The target is a T9SS type A sorting domain-containing protein from Chryseobacterium, possibly just one domain of it.

Target sequence: MIFFFKSTKKSQVSPYPFRDILTISDISDAKSVSAMDISGRLMKTIEKPSSFLNLDDLKEGLYLIHLKMTDGTVKTIKAIKK

Starting antibody Fv, numbered sequentially along each chain: VH: QVQLQQSGAELVKPGASVKLSCKASGYDFTNDFSYWVKQRPGQGLEWIGEINLGFGEANFNEKFKSKATLTVDKSSSTAYMQLSSLTSEDSAVYYCTRGLAPPYWGQGTLVTVSA VL: DIQMTQSPASLSVSVGETVTITCRASENIGKFLAWYQQKQGKSPQLLVYAADYLADGVPSRFSGSGSGTQYSLKINSLQSEDFGSYYCQHILFFSYTFGGGTKLEIK

The predicted pose of the binder on its target:
């Protein structure tokens, strides 16, 4: 999966670890979401996400979450899965 | 295998500029950030700034906003840092990084500013 | 800006001892913290990420812990190759501040 790269707002981080489901309060306008591990590997892509992202199949660790927004911008979130 | 190869050591005069490079090989980090770190002899680590590899947008530590400029050449997977108006305080080893934590560091580039 | 206060600044210890290095953030950083080892003349190497996950290839005698504002790196049964400098770092909201470092020396 290739993200469309456009200048976006500064990186954001989740305030808490998640287990199976990551809730992102600012996701309502996202067309797709991808998760990358600390090595930069694309681990998962979710098309047309809801505000609840099922990431149960990911191992515990630190992830970079990219949200491709409907307005063409990309938002970046750092998240820890437990 | 991810490798970050930095450009060679620089000996420069005060007031000059220098441009350092950092070429990545192995996996490509789409939507990742590269950031740079300064280490003066016998001292700790200090982050300088980061650049979004996809869009070329940079964000800086306030201390370095007027000192450093970051650019990227996506086709060669190479990040650049230019340091301007050099003084003896800029004599240091400079590291580039890739990855989230980051797990990948370059070998460092020694910059020596000497009259 | 988030400040990272790392202690102690230096330690002199013997092989086989257990060492604990601490890092305090000026505000809650939510486990967005990494630990690095730097041997003399070499680049920093990632030891721990997300406060308590070991990076690939790091020996199990290293462990990280903590949450909120207080974090620790523990080295059990110190080996001769563990001497060097250690740094914590946070990566929360465009502030990537390192702790001041801990120099670990052989006694």
């Amino acid at each position: 999966m290739i993200f469309f790269f456009k200048s976006t707002k500064k990186s954001q981080v989740s305030p808490y670890p998640f287990r199976d489901i990551l809730t992102i309060s600012d996701i309502s306008d996202a067309k797709s979401v991808s998760a990358m591990d600390i090595s930069g590997r694309l681990m998962k892509t979710i098309e047309k996400p809801s505000s609840f992202l099922n990431l149960d199949d990911l191992k515990e660790g630190l992830y970079l979450i990219h949200l491709k927004m409907t307005d063409g911008t990309v938002k970046t979130i750092k998240a820890i899965k437990k | 295998q991810v490798q970050l190869q930095q450009s060679g050591a620089e000996l420069v005069k005060p007031g000059a500029s220098v441009k350092l490079s950092c070429k990545a090989s192995g996996y490509d980090f789409t939507n990742d950030f590269s950031y740079w770190v300064k280490q003066r002899p016998g001292q700790g680590l200090e982050w300088i700034g980061e650049i979004n590899l996809g869009f070329g947008e940079a964000n800086f530590n306030e201390k370095f906003k007027s000192k450093a400029t970051l650019t990227v050449d996506k086709s060669s997977s190479t990040a650049y840092m230019q340091l301007s108006s050099l003084t003896s305080e800029d004599s240091a080893v400079y590291y580039c990084t890739r990855g989230l934590a980051p797990p990948y560091w370059g070998q460092g580039t020694l910059v020596t500013v000497s009259a | 800006d988030i400040q990272m206060t790392q202690s102690p600044a230096s330690l002199s210890v013997s092989v086989g001892e257990t060492v604990t290095i601490t890092c305090r953030a000026s505000e809650n950083i939510g486990k967005f913290l990494a630990w690095y080892q730097q041997k003399q003349g070499k680049s920093p190497q990632l030891l721990v990420y997300a406060a308590d996950y070991l990076a690939d290839g790091v020996p199990s005698r290293f462990s990280g812990s903590g949450s909120g504002t207080q974090y620790s790196l523990k080295i059990n049964s110190l080996q001769s190759e563990d001497f060097g400098s250690y740094y914590c770092q946070h990566i929360l909201f465009f502030s990537y501040t390192f702790g001041g470092g801990t120099k670990l020396e052989i006694k």

The structures and every effect on binding described here come from computation, not experiment.

Round 1 combines VH E57I, VH L100D and VL F94R. My guess from the prediction is that they weaken binding severely. No reliable pose emerges. VH Glu57 starts without a steady partner, and VL Phe94 lies against target Lys10 and Ser11. VH Leu100, in CDR-H3, nestles among target Ile38, Leu62, Tyr63, Leu64 and Lys78, with a backbone hydrogen bond to Ile38. A carboxylate in that greasy patch looks costly, as does arginine beside a lysine, but I can't separate the effects.

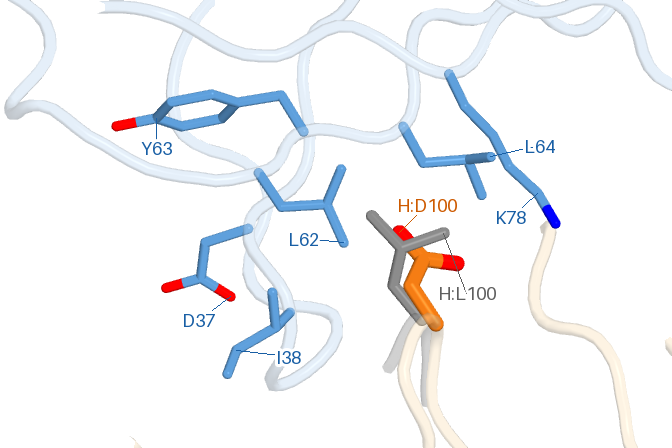
VH L100D overlaid on the baseline pose near target Ile38, Leu62, Leu64 and Lys78, with the old side chain gray, the new orange and the target blue. These views use one predicted model apiece and draw its polar contacts as dashes; the text goes by what most predictions agree on, which may be fewer bonds.

Round 2 tries VL Y49R alone. Our model estimates that it sharply diminishes binding. This framework tyrosine rests on target Ile38 and Leu62, and with arginine the complex cannot be placed reliably. I suspect those aliphatic side chains need a ring over them and offer a charge nothing.

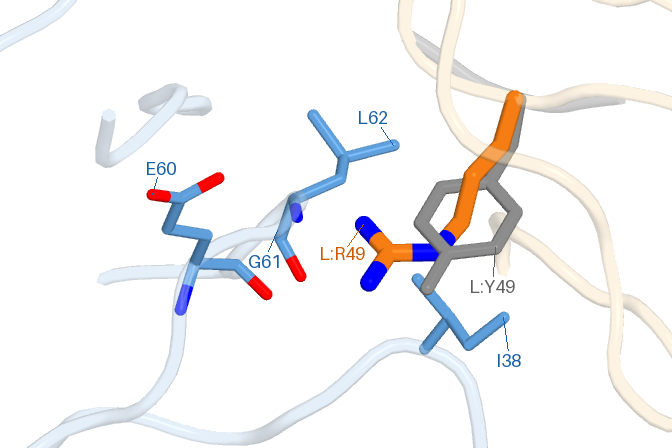
VL Y49R overlaid on the baseline pose beside target Ile38, Glu60, Gly61 and Leu62.

Round 3 brings VH T30W, F55L and P103S. Here's my read: probably a loss in predicted affinity. VH Thr30 has no regular partner, while VH Phe55 touches target Val74 and VH Pro103 touches target Ile38. Trimming those nonpolar contacts could be the trouble, though without a trustworthy pose I can't clear the tryptophan.

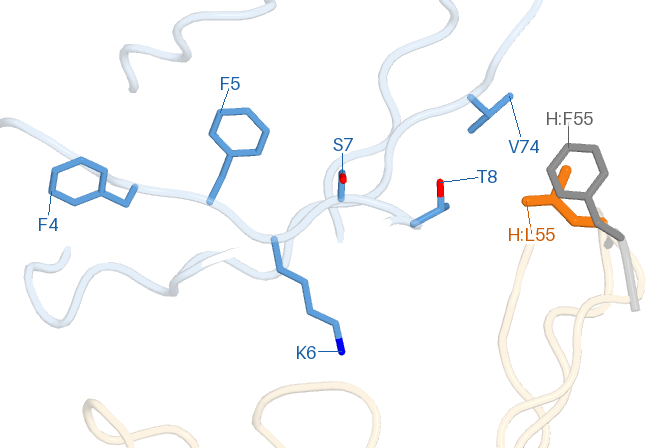
VH F55L with target Phe4 through Thr8 and Val74.

Round 4 makes VL G30F, F32V and Y53P. I'd expect these to weaken binding greatly, and the model finds no convincing pose. VL Gly30 only grazes target Pro15 and Ile80, but VL Phe32 covers target Val13, Ser14, Leu62 and Lys78 through Ile80. VL Tyr53 hydrogen-bonds to target Glu60, Lys82 and the Lys81 backbone. Removing both rings probably costs too much to tell us anything about position 30.

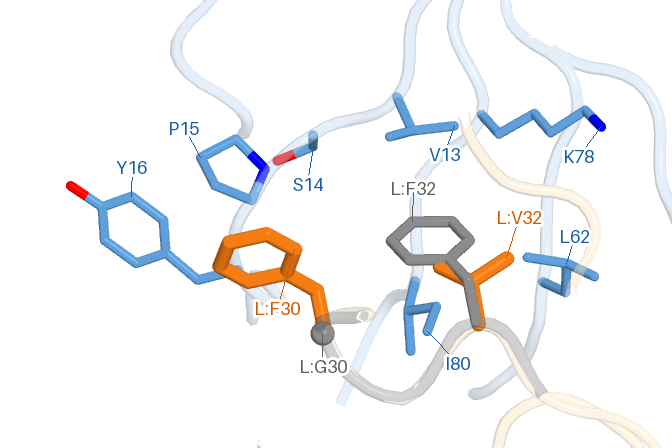
VL F32V and G30F overlaid on the baseline pose near target Val13 through Tyr16, Leu62, Lys78 and Ile80.

Round 5 pairs VH F55W with VL Y53R. The model estimates that they diminish binding. The tryptophan reaches target His66 as well as Val74, and the arginine forms a salt bridge with target Glu60 but gives up Gly61, Lys81 and Lys82. The pose also shifts: VH Asn31 loses its backbone hydrogen bond to target His66, and VL Phe32 leaves target Val13 and Ser14. The local gains apparently don't repay that disruption.

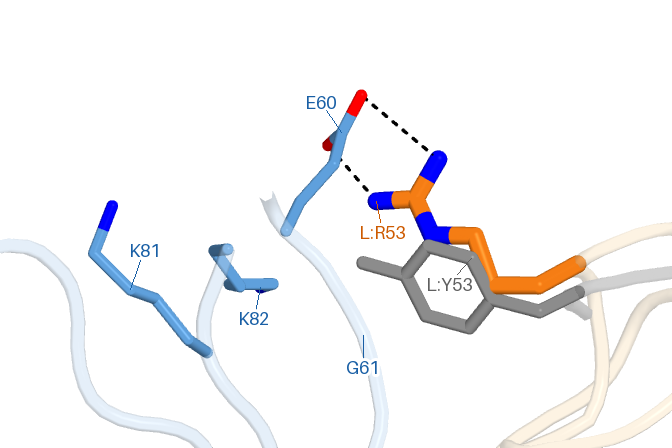
VL Y53R with target Glu60, Gly61, Lys81 and Lys82.

Round 6 tests VH P102F. My read is probably no real difference in predicted affinity. Although this is CDR-H3, neither proline nor phenylalanine engages the target steadily, so the ring seems to have nothing to work on. The baseline keeps proline.

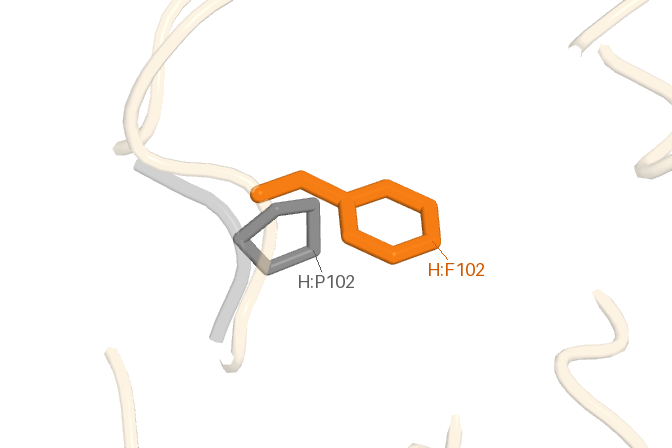
VH P102F, with no target residue near enough to draw.

Round 7 combines VH F55S and VL F32A. My guess, going by the model, is that they weaken binding drastically. No dependable pose remains. Serine removes the ring from target Val74, and alanine is too short to span the surface between target Val13, Leu62 and Ile80. Either loss could be responsible.

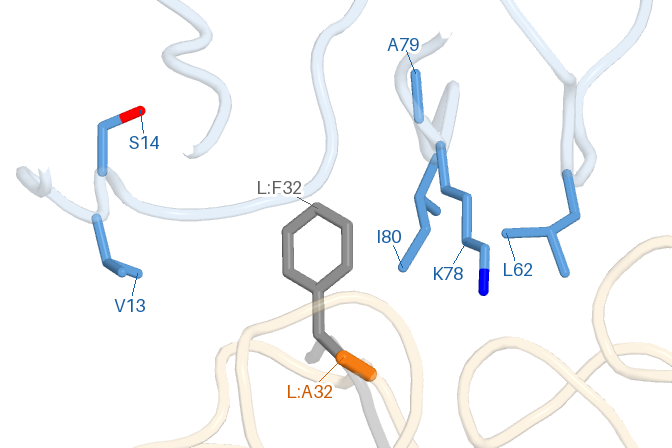
VL F32A with target Val13, Ser14, Leu62 and Lys78 through Ile80.

Round 8 pairs VL G30Y with VL Y53F. Our model estimates that they boost binding, and both enter the baseline. Where glycine hardly touched anything, VL Tyr30 now lies against target Pro15 and Tyr16, good partners for an aromatic ring. VL Phe53 forfeits the tyrosine's hydrogen bonds yet still contacts target Glu60, Gly61 and Lys82. I infer that the ring matters more there than the hydroxyl, though neither mutation is tested alone.

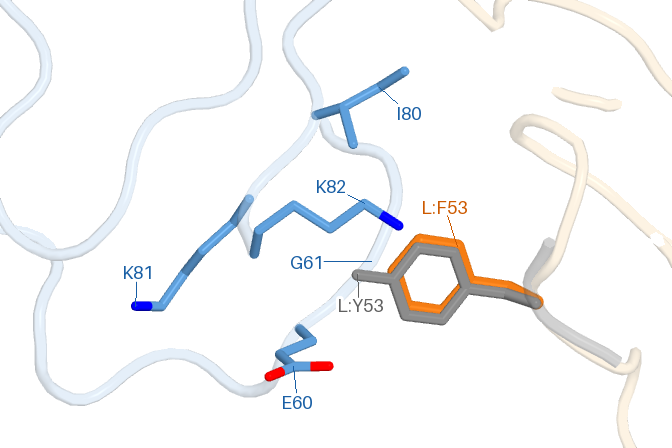
VL Y53F with target Glu60, Gly61 and Ile80 through Lys82.

Round 9 makes VL Y49W and F53L. Here's my read: probably a large loss in predicted affinity. The binder no longer settles into a credible pose. Tryptophan may be too bulky over target Ile38 and Leu62, or leucine may lack the flat face that phenylalanine presents to target Glu60, Gly61 and Lys82.

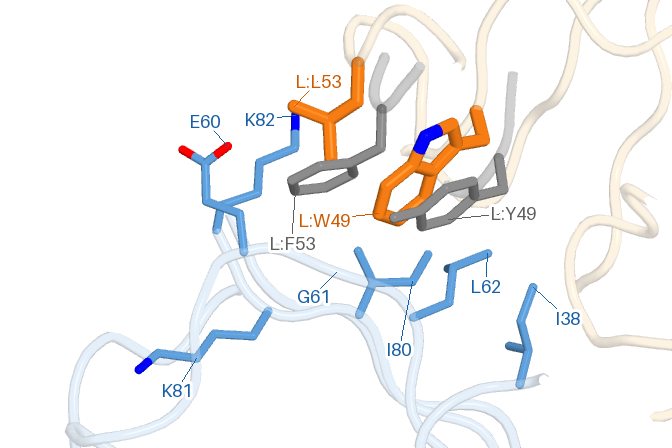
VL Y49W and F53L with target Ile38, Glu60 through Leu62 and Ile80 through Lys82.

Round 10 tries VH S34G with VH L100F. My guess is that they leave predicted binding essentially unchanged, so neither is kept. Position 34 has no steady contact either way. VH Phe100 preserves leucine's contacts, including the backbone bond, and adds target Asp37, while VH Pro103 picks up target Ser39. However, VH Asn31 no longer packs against target His66, and VH Glu57 loses a salt bridge to target Lys10 that the current baseline makes. Gains and losses seem to cancel.

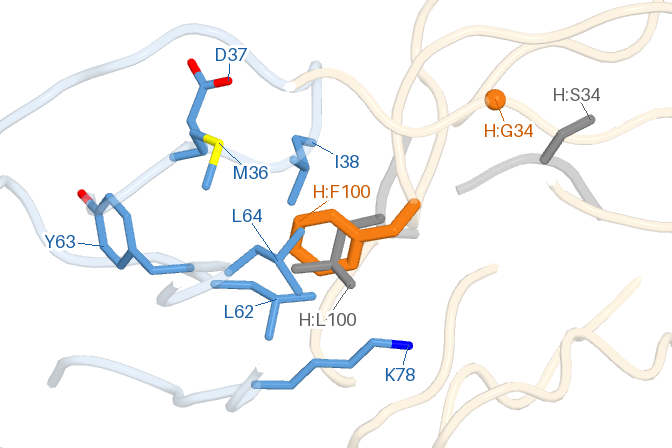
VH L100F and S34G with target Met36 through Ile38, Leu62 through Leu64 and Lys78.

Round 11 combines VL K31S and Y49T. The model estimates that they diminish binding substantially. Serine removes a positive charge from beside target Lys82, which ought to help, and only brushes that residue and Ile80. Threonine, though, holds target Ile38 without reaching Leu62. VL Phe32 also slips off target Val13, and VH Glu57 off target Lys10. Given round 2, I suspect the missing tyrosine.

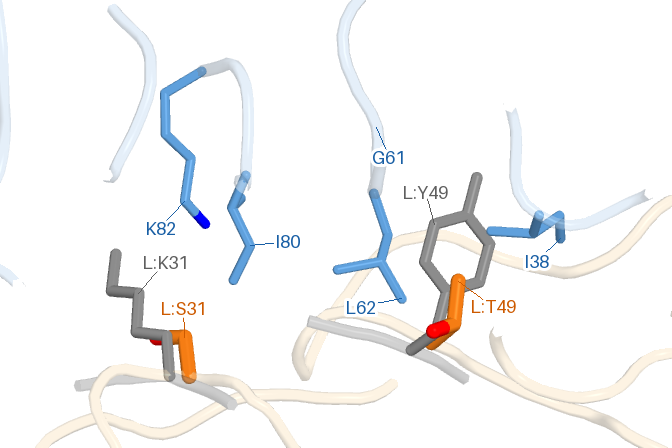
VL Y49T and K31S with target Ile38, Gly61, Leu62, Ile80 and Lys82.

Round 12 tests VH G99A. My read is probably a steep loss in predicted affinity. The glycine just skims target Ile38, yet adding a methyl leaves no reliable pose. The contacts don't explain it; perhaps CDR-H3 needs glycine's small size or backbone freedom to position VH Leu100.

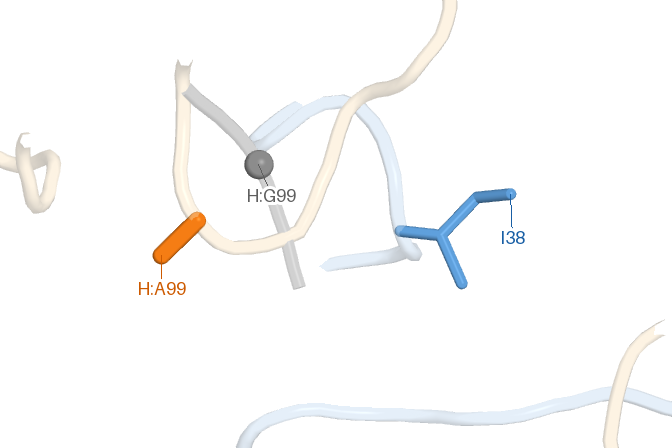
VH G99A overlaid on the baseline pose next to target Ile38.

Round 13 tries VL F32W. I'd expect it to weaken binding considerably. The indole keeps most of phenylalanine's partners, trades target Ser14 for Pro15 and hydrogen-bonds to the Pro15 backbone. Elsewhere, VH Phe33 and Glu50 gain target Lys78, the latter through a salt bridge, and VH Phe55 reaches target Lys10. But VL Ile91 loses its backbone bond to target Lys78, VH Pro103 leaves target Ile38, and the VH Glu57 salt bridge breaks. The larger ring seems to unsettle the surrounding fit.

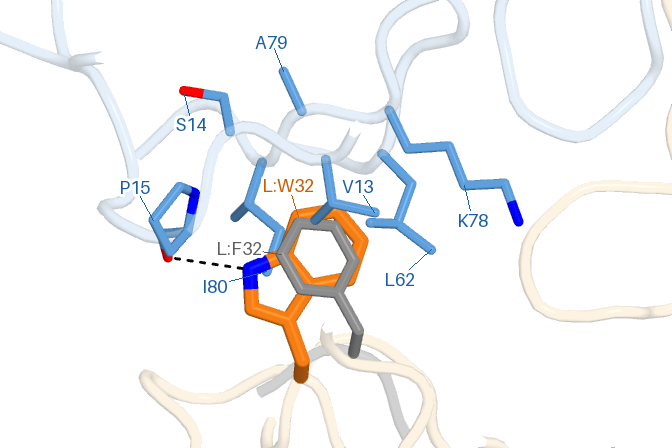
VL F32W with target Val13 through Pro15, Leu62 and Lys78 through Ile80.

Round 14 makes VL F93I. Our model estimates that it boosts binding greatly, and it joins the baseline. In CDR-L3, phenylalanine contacts target Lys6 and Val13 and bonds to Lys78 through its backbone, whereas isoleucine simply packs against target Ser7. VL Phe94 now reaches Ser7 too, VL Phe32 gains target Pro15 and VH Phe55 gains target Lys10, while VL Phe53 lets go of target Lys82. Isoleucine's own contacts can't explain so large a gain; perhaps it lets the neighboring loops seat better.

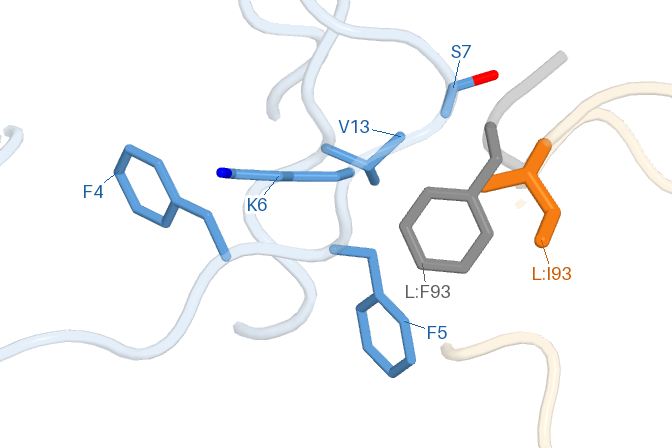
VL F93I with target Phe4 through Ser7 and Val13.

Round 15 combines VH Y35F, VL F32H and VL Y49R. Here's my read: probably a major loss in predicted affinity. No convincing pose survives. VH Tyr35 has only a glancing contact with target Lys78, but the VL mutations put more polar groups where rings flank target Leu62. Y49R was damaging alone and could suffice here, so we learn little about the others.

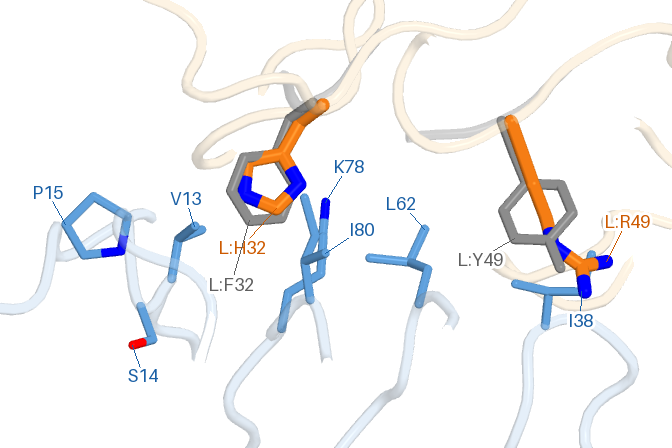
VL F32H and Y49R overlaid on the baseline pose near target Val13 through Pro15, Ile38, Leu62, Lys78 and Ile80.

Round 16 brings VH F55Y, VL K31N and VL F94I. My guess from the model is that they strengthen binding, and all three are carried forward. VH Tyr55 keeps target Val74 while releasing Lys10. VL Asn31 removes the like charge near target Lys82, making only light contact. VL Ile94 stays on target Thr8 and exchanges packing against Ser7 for a backbone hydrogen bond to it. VH Ala101 also gains target Ile38. Less repulsion and the new bond are both plausible contributors, but I can't apportion credit.

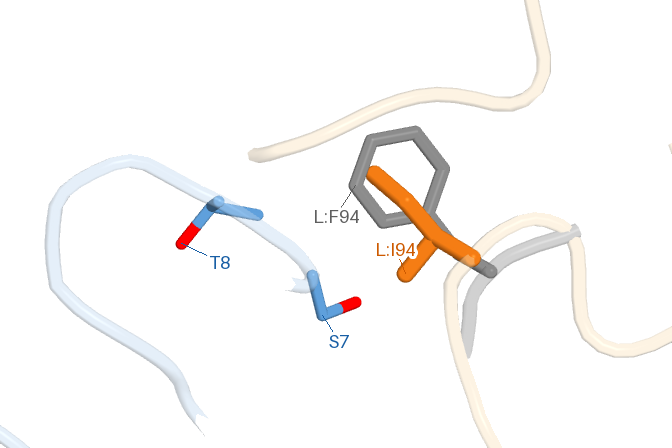
VL F94I with target Ser7 and Thr8.

Round 17 tests VH Y55N. The model estimates that it diminishes binding sharply. Asparagine loses target Val74 and finds no steady replacement, while in the same CDR-H2 loop VH Glu57 and Asn59 come away from target Lys10 and Thr8. The ring therefore seems to steady the whole loop, consistent with the earlier losses involving serine and leucine here.

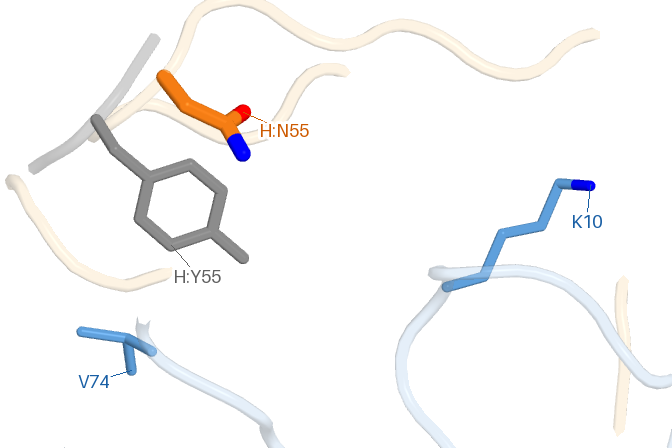
VH Y55N with target Lys10 and Val74.

The best design is the round 16 baseline, carrying VH F55Y and VL G30Y, K31N, Y53F, F93I and F94I. It is predicted to bind far better than the starting Fv, with a confidently modelled interface.

Its sequence is: VH: QVQLQQSGAELVKPGASVKLSCKASGYDFTNDFSYWVKQRPGQGLEWIGEINLGYGEANFNEKFKSKATLTVDKSSSTAYMQLSSLTSEDSAVYYCTRGLAPPYWGQGTLVTVSA VL: DIQMTQSPASLSVSVGETVTITCRASENIYNFLAWYQQKQGKSPQLLVYAADFLADGVPSRFSGSGSGTQYSLKINSLQSEDFGSYYCQHILIISYTFGGGTKLEIK

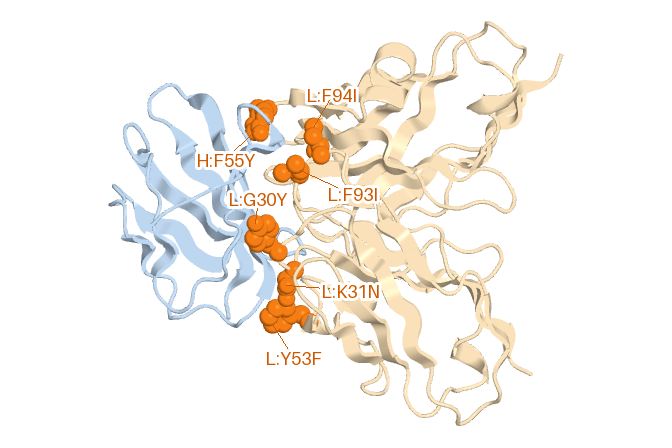
The final complex, with the target pale blue, the binder pale orange and side chains that differ from the start as orange spheres.

The predictions favor closely fitted nonpolar cover over target Ile38, Leu62, Leu64 and Ile80. That means leucine at VH 100, where phenylalanine also appears tolerable, tyrosine at VL 49 and phenylalanine at VL 32, with glycine retained at VH 99. Around this core they favor phenylalanine or tyrosine at VH 55 against target Val74, tyrosine at VL 30 against target Pro15 and Tyr16, and a ring at VL 53 over target Glu60 and Gly61.

Isoleucine at VL 93, beside target Ser7, is the clearest single predicted gain. Isoleucine at VL 94 and a neutral VL 31 have support only in combination. The favored design also pairs VH Glu57 with target Lys10 and VL Asp52 with target Lys82, and hydrogen-bonds to target Ser39 through VH Tyr104 and to target Lys78 through CDR-L3.

The predictions argue against charges on the hydrophobic patch, against small or polar replacements for the rings at VL 32, VL 49 and VH 55, and against enlarging VL 32 to tryptophan. Extra contacts at one position seem worthwhile only when the rest of the interface stays seated.